The target is a ferredoxin from Spirochaeta thermophila, possibly one domain of the full protein: MLLTCELDHVHLQQEVDPLMDLHSFLKSELRVTAVKGSCGSGYCGRCGVLIDDVFSLACMVPLFSVQQRRILTIVGFSSTPDYVDLEKGFHAEKVFPCGHCAPSRILLGHSLLVYAEHHQMDPRGIREHVAQFPCTCITPEEYTRGLVKALRFRQRRYGHY
The starting binder, a 63-residue minibinder: SEKKKELEFLLKELEKQEKRFKKSIKEELKEHPEMRFFLEQQKEFMMKRFKEFREEILEELKQ

Modelled complex:
């Protein structure tokens, strides 16, 4: 299969096995080491990416499913203003996820902010949608506080007084 | 033809992969209910993509 997609702001065109999982492709073929996790079954939550702004576990995503889609790892996402909103929110609330789960928590956090914004959700409602990662480096309450703060930075960037 | 055999093999392997995905996501939802919001979204996305790709393979086999 000739895979055509955008990965971390770069157009990619490559012959691939359409049934190969995205995690293996990123790590083994493209050597993107910023994508974490090794469980292969989705339970660790550490292999997170964005596919058209939707958080996905790369180990559960076959390559045929990302044909003509936009993929962001933490590398590609870290160069965006949306990343800065999350970083500022986490820093302001002293939310420090560990190095193994931080990429996925940041990317999932972005997906939750977009979801909250699209549904005009009260920021307090974010707590109900926060997934608890298996990692215990931060609590759901800490993560939520960081996300609510990040949402405020995001809203200010879009010109709200 | 060789292309027909490749498509039939791909269809068979796609069915195996879909079965593994359904089992894996079911187990993850049971073991990690705290990830339910995310896992349900991924399940919905992937089930749609399996269906669409299977239909593409079947349509190509008709030719």

Ferredoxins are iron-sulfur proteins that carry electrons. The target surface considered here is mostly greasy. Leu19, Met60, Val61, Pro62, Phe64, Leu108 and Leu112 offer nonpolar side chains, while Tyr43, Ser56, Ser65, Arg69 and Tyr115 add polar groups or charge. The binder has two helices joined by a loop around residues 32 to 35. Every structure and every ranking below comes from computation; nobody has measured whether any of these designs binds. The starting design has no confidently modelled pose, so its contacts cannot be read. Each mutant is compared with the incumbent, the best-ranked design so far.

The first mutant has glycine in place of Glu34, in the binder's loop. It ranks better than the start and becomes the incumbent. The model now gives a readable pose, in which Gly34 lies only at the fringe of the target's Val130, Ala131 and Gln132. There is no earlier pose to compare, so the contacts do not explain the gain; losing a negative charge beside this largely nonpolar patch may help.

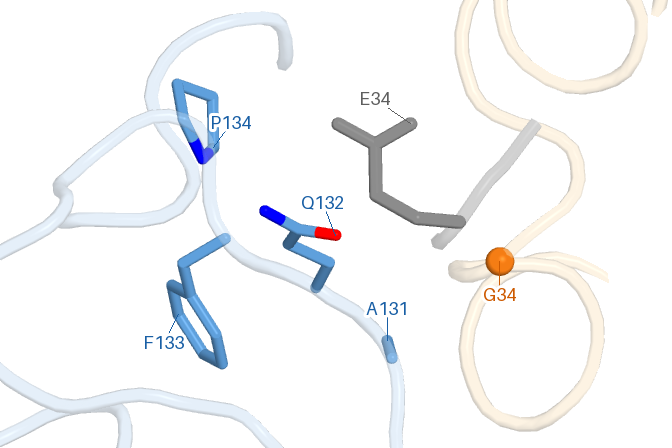
Glycine in place of binder Glu34, with the old side chain in gray, the new residue in orange and target residues Ala131, Gln132, Phe133 and Pro134 in blue. These views use one predicted model apiece and draw its polar contacts as dashes; a bond that most other predictions lack is treated as absent in the text.

Next comes glycine in place of Leu10, in the first helix. Computed binding goes down sharply, and the incumbent stays. Leu10 rests against the target's Leu19, a contact between two nonpolar side chains. In the mutant the confident pose is gone altogether. Glycine has no side chain to fill that space, which probably accounts for much of the loss.

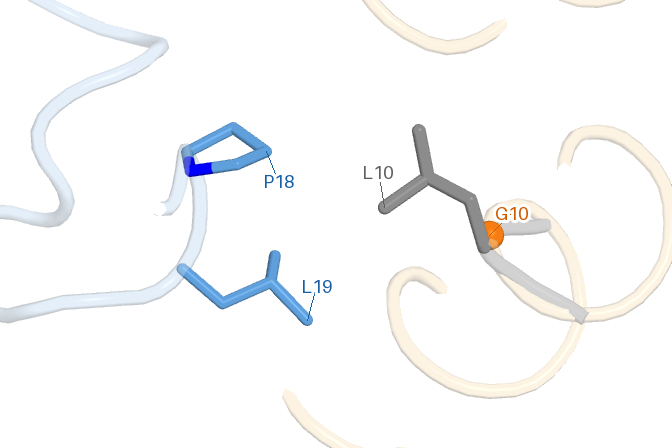
Glycine in place of binder Leu10, laid onto the earlier design's pose, near target residues Pro18 and Leu19.

The next mutant carries phenylalanine in place of Gln42, in the second helix. The modelled interface improves greatly, and this mutant is the new incumbent. Gln42 touches Ser56 and its side chain hydrogen-bonds to the backbone of Leu57. Phe42 gives up that bond but covers Ser56, Leu57, Met60 and Val61. A large nonpolar ring likely suits this greasy patch better than an amide does. Elsewhere, Glu28 gains a hydrogen bond to the backbone of Tyr43, His32 reaches Pro134 and Phe45 reaches Val54, while Gln17 leaves Pro62 and Arg49 loses its hydrogen bonds to the backbone of Phe64 and Ser65.

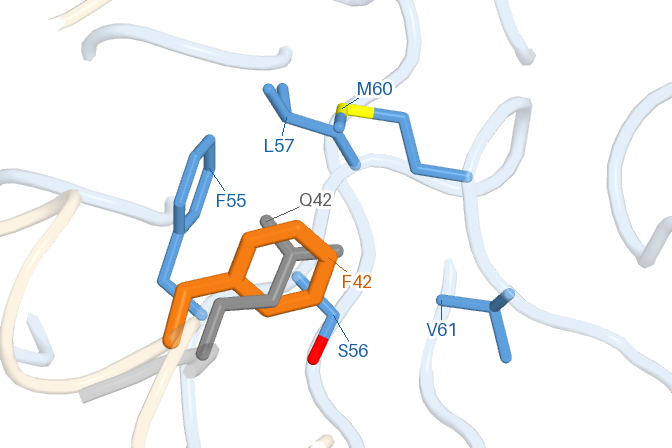
Phenylalanine in place of binder Gln42, with target residues Phe55, Ser56, Leu57, Met60 and Val61.

Lysine in place of Glu44, also in the second helix, is tried next. This mutant ranks worse, so the incumbent is kept. Neither the glutamate nor the lysine makes a lasting contact with the target, so the interface offers no explanation for the drop.

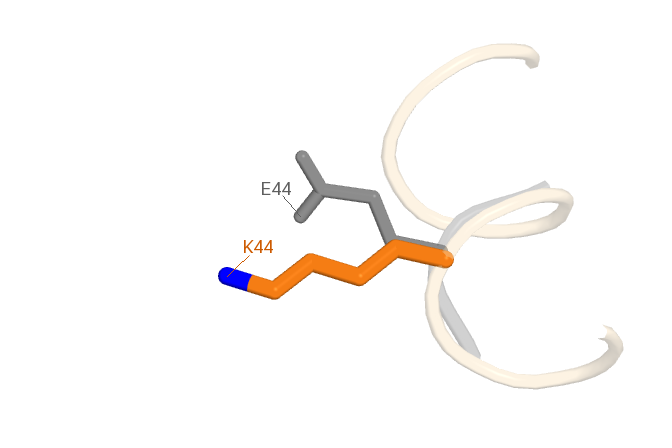
Lysine in place of binder Glu44, where no target residue is close enough to be drawn.

Histidine in place of Phe38, in the second helix, follows. It comes out far behind in the prediction and is not carried forward. Phe38 lies against the target's Leu108; His38 still does, and touches Leu112 as well. Judged by contacts alone, the mutant should not suffer, so the size of the drop remains unexplained.

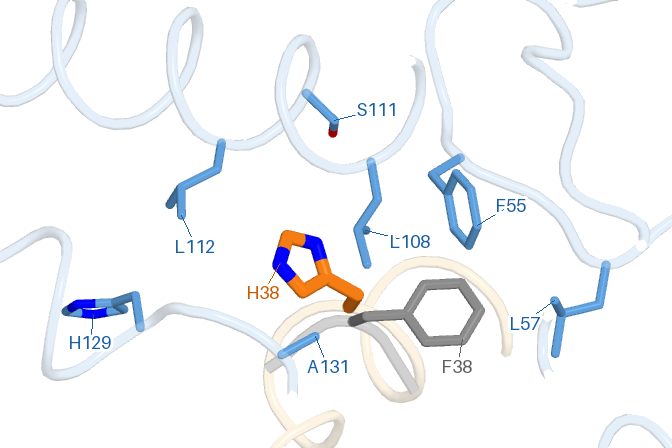
Histidine in place of binder Phe38, near target residues Phe55, Leu57, Leu108, Ser111, Leu112, His129 and Ala131.

Three changes now arrive together: leucine in place of Glu28 in the first helix, and leucine in place of Met47 and tyrosine in place of Phe53 in the second. The triple mutant ranks better and becomes the incumbent. Glu28 touches Gly42 and Tyr43 and hydrogen-bonds to the backbone of Tyr43; Leu28 loses that bond and instead covers Gly42 and Met60. Residue 47 has no steady target contact either way. Tyr53 keeps Phe64 and adds Pro18, while His32 drops its contact with Tyr43. Extra nonpolar contact at Met60 may contribute, but nothing here separates the three changes.

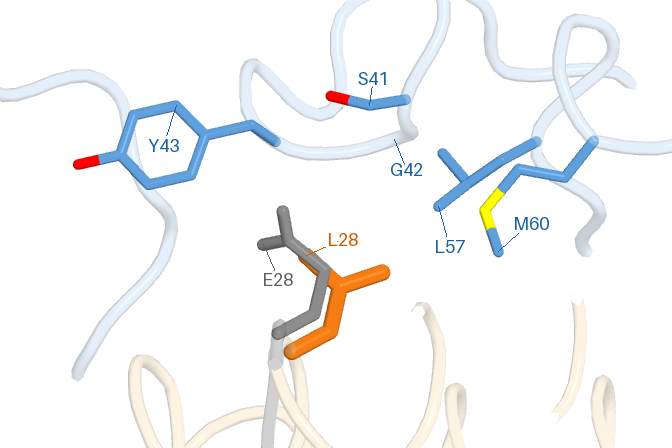
Leucine in place of binder Glu28, one of three changes in this mutant, with target residues Ser41, Gly42, Tyr43, Leu57 and Met60.

Another triple mutant puts histidine in place of Phe38, arginine in place of Gln41 and tyrosine in place of Phe50, all in the second helix. Its computed binding is essentially unchanged, and the incumbent stays. His38 keeps Leu108, adds Leu112 and Ala131, and hydrogen-bonds to the backbone of His129. Gln41 only grazes Val54 and Tyr115, whereas Arg41 hydrogen-bonds to Ser111. Tyr50 holds Phe64 just as Phe50 does. Leu28 and His32 gain Tyr43, but Glu13 loses Leu19 and Tyr53 loses Pro18. The gains and losses may roughly cancel.

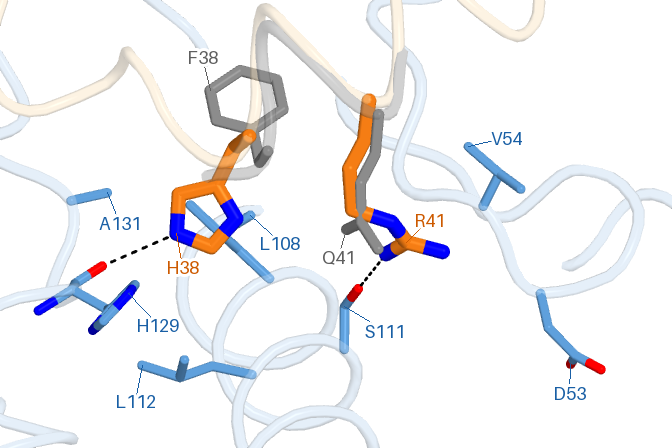
Histidine in place of binder Phe38 and arginine in place of Gln41, with target residues Asp53, Val54, Leu108, Ser111, Leu112, His129 and Ala131.

Tyrosine in place of Phe50 is then tested alone. The mutant ranks level with the incumbent, which is retained. Both side chains lie against the target's Phe64. Tyrosine keeps the aromatic ring and adds only a hydroxyl, which probably explains why so little changes.

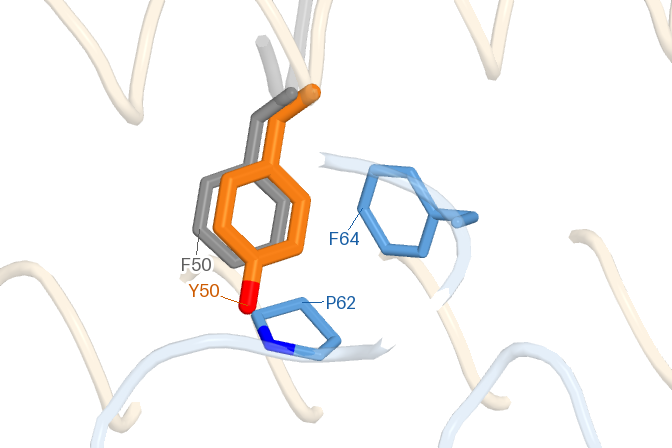
Tyrosine in place of binder Phe50, beside target residues Pro62 and Phe64.

Asparagine in place of Gln17, in the first helix, comes next. The prediction again shows no real difference, so the incumbent stands. Gln17 rests on Leu19 and its side chain hydrogen-bonds to that residue's backbone. Asn17 loses the bond and only skims Leu19 and Pro62. Asparagine is a shorter amide, which fits the weaker reach; the interface seems not to depend heavily on this contact.

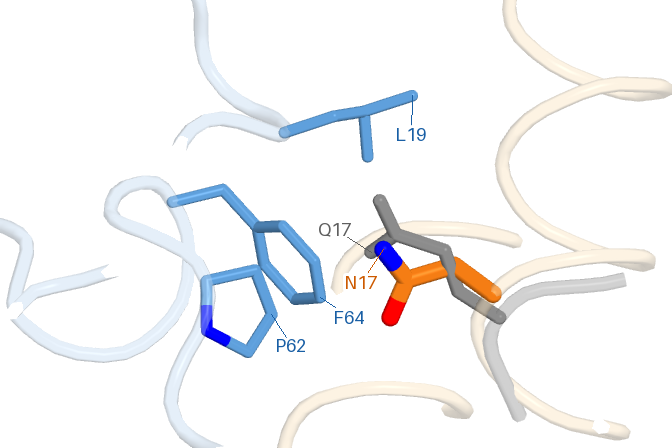
Asparagine in place of binder Gln17, near target residues Leu19, Pro62 and Phe64.

In the second helix, leucine takes the place of Met46. Computed binding neither rises nor falls appreciably, and the change is not kept. Met46 covers Val61, Pro62 and Ser65; Leu46 keeps the first two and loses Ser65. Both side chains are nonpolar and similar in size, so the near-tie is unsurprising.

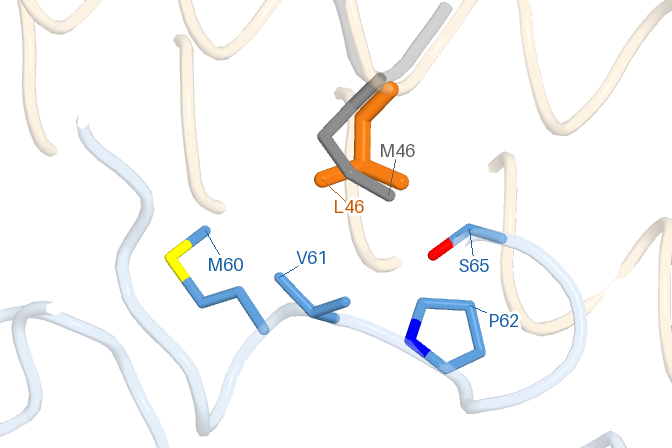
Leucine in place of binder Met46, with target residues Met60, Val61, Pro62 and Ser65.

A further triple mutant has valine in place of Leu14 in the first helix, with histidine in place of Phe38 and tyrosine in place of Phe50 in the second. It finishes about even with the incumbent, which remains. Leu14 sits firmly on Phe64, while the smaller Val14 merely brushes Leu19 and Phe64. His38 touches Leu108 and Ala131 and hydrogen-bonds to the backbone of His129; Tyr50 covers Pro62 as well as Phe64. His32 gains contact with Tyr43 and a hydrogen bond to its backbone, and Leu28 also reaches Tyr43. In exchange, Gln17 loses Leu19, Ile25 loses Met60 and Met46 loses Ser65. Compensation is plausible, though the separate effects cannot be told apart.

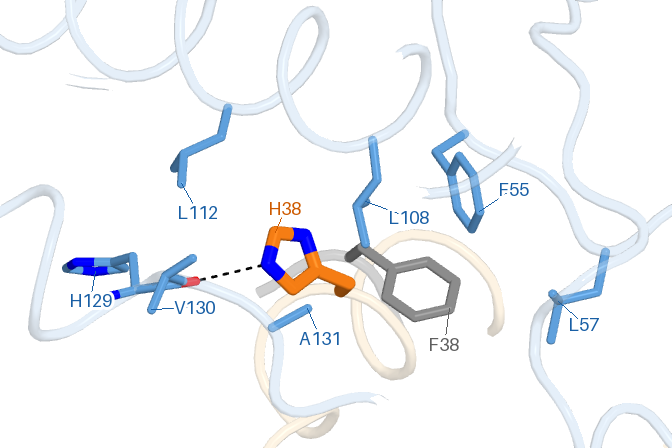
Histidine in place of binder Phe38, one of three changes in this mutant, with target residues Phe55, Leu57, Leu108, Leu112, His129, Val130 and Ala131.

The loop is revisited with histidine in place of Pro33. The ranking barely moves, and the incumbent holds its place. Neither residue makes a steady contact with the target, which fits the flat result. The one recorded difference is elsewhere: Ile25 no longer touches Met60.

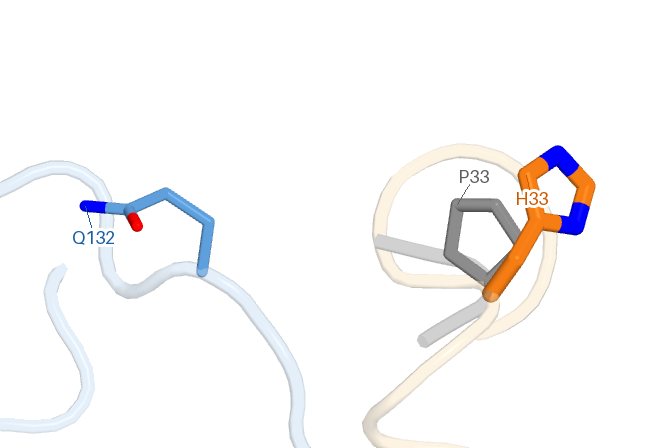
Histidine in place of binder Pro33, with target residue Gln132 nearby.

Back in the first helix, valine replaces Phe21. The modelled interface deteriorates, and the incumbent is kept. Phe21 packs against the target's Met60, which Val21 hardly reaches. The smaller side chain probably leaves this nonpolar contact underfilled. Gln17 also trades Leu19 for Pro62, and Met46 loses Ser65.

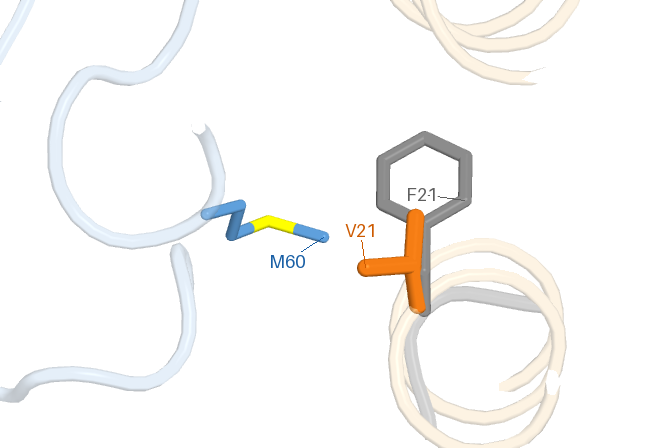
Valine in place of binder Phe21, beside target residue Met60.

Arginine in place of Gln41, seen earlier in company, is now tried by itself. The mutant comes out level in the prediction, so nothing is carried forward. Gln41 has only marginal contact with Val54 and Tyr115; Arg41 hydrogen-bonds to Ser111, and Leu28 gains Tyr43. The added polar contact apparently brings little net benefit, perhaps because charged arginine must give up water to make it.

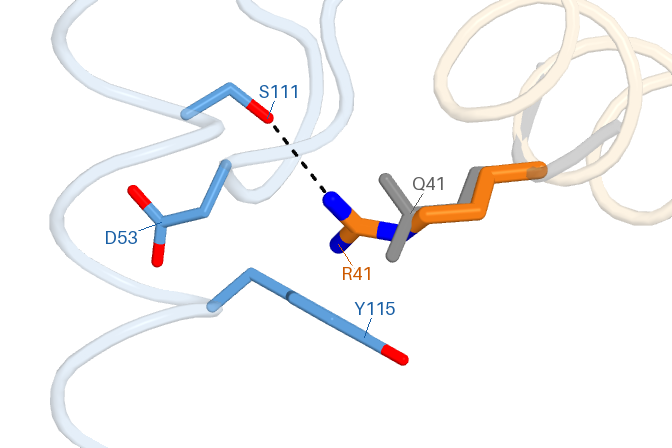
Arginine in place of binder Gln41, with target residues Asp53, Ser111 and Tyr115.

Methionine in place of Phe38 gives another view of that position. It ranks about the same as the incumbent and does not displace it. Phe38 touches Leu108, while Met38 touches Phe55, Leu57 and Leu108. Methionine is also large and nonpolar, which may be why it is tolerated. Leu28 gains Tyr43, but Glu31 loses Tyr43 and His32 loses Pro134.

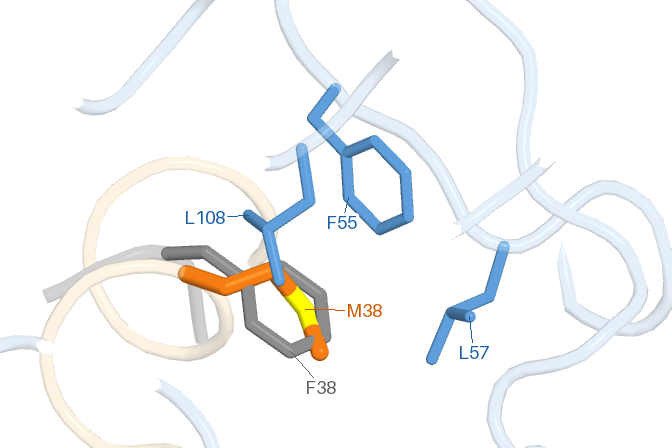
Methionine in place of binder Phe38, with target residues Phe55, Leu57 and Leu108.

Glutamate in place of Arg49, in the second helix, reverses a charge. Computed binding stays about where it was, as does the incumbent. Arg49 packs on Ser65 and Arg69, although its positive charge lies close to that of Arg69. Glu49 keeps Ser65 and forms a salt bridge with Arg69. That better charge match may be offset by other shifts: Glu13 loses Leu19, Ile25 loses Met60, Phe45 loses Val54, and Lys48 brings a positive charge near Arg69. Gln17 does gain Pro62.

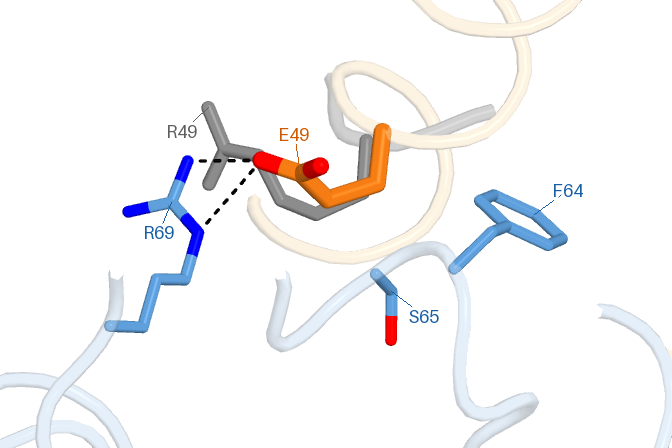
Glutamate in place of binder Arg49, with target residues Phe64, Ser65 and Arg69.

Aspartate in place of Glu31, near the end of the first helix, shortens an acidic side chain. The prediction calls it a tie, and the incumbent is unchanged. Glu31 packs on Tyr43; Asp31 does too, and adds a hydrogen bond to it. Negative charge and contact with Tyr43 are both preserved, which fits the similar ranking.

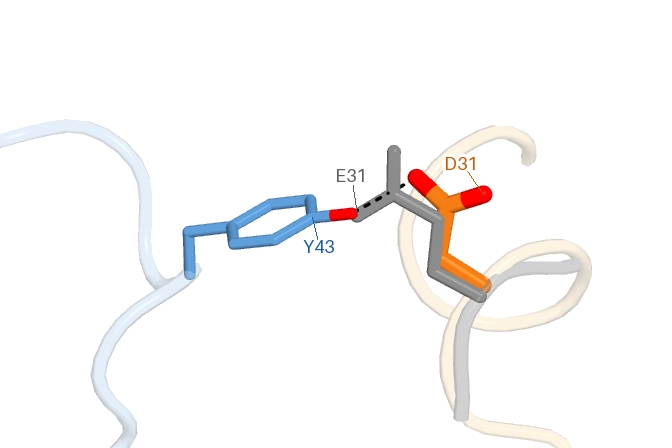
Aspartate in place of binder Glu31, beside target residue Tyr43.

The overall best is therefore the incumbent set by the triple mutant with Leu28, Leu47 and Tyr53, which also carries Gly34 and Phe42. It ranks far better than the start, and its modelled pose is confident: SEKKKELEFLLKELEKQEKRFKKSIKELLKEHPGMRFFLEQFKEFMLKRFKEYREEILEELKQ

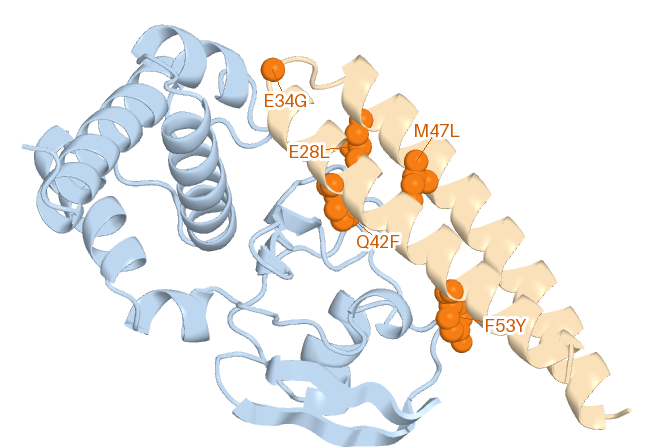
The whole final complex, with the target in pale blue, the binder in pale orange and the side chains that differ from the start as orange spheres.

What the predictions favor is a broad nonpolar face drawn from both helices. In the first, Leu10 belongs against Leu19 and a large side chain such as Phe21 against Met60; glycine at 10 and valine at 21 are changes to avoid. In the second, position 42 is the clearest opportunity: an aromatic ring over Ser56, Leu57, Met60 and Val61 is expected to do far better than glutamine. Position 50 accepts phenylalanine or tyrosine against Phe64, and position 46 accepts methionine or leucine near Val61 and Pro62.

Position 38, facing Leu108, calls for more caution. Phenylalanine and methionine rank alike, but histidine alone ranks far worse in an earlier incumbent, then about level when combined with other changes in a later one. Leu28 and Tyr53 are sensible to keep, though their separate value is untested.

Polar contacts at the rim look adjustable. Changes at 17, 31, 41 and 49 gain or lose hydrogen bonds or a salt bridge with little predicted effect, so one such contact is no promise of improvement. Nor is a lack of contact a guarantee of safety: lysine at 44 ranks worse without touching the target, and is best avoided. In the loop, glycine at 34 is favored over glutamate, while position 33 tolerates proline or histidine.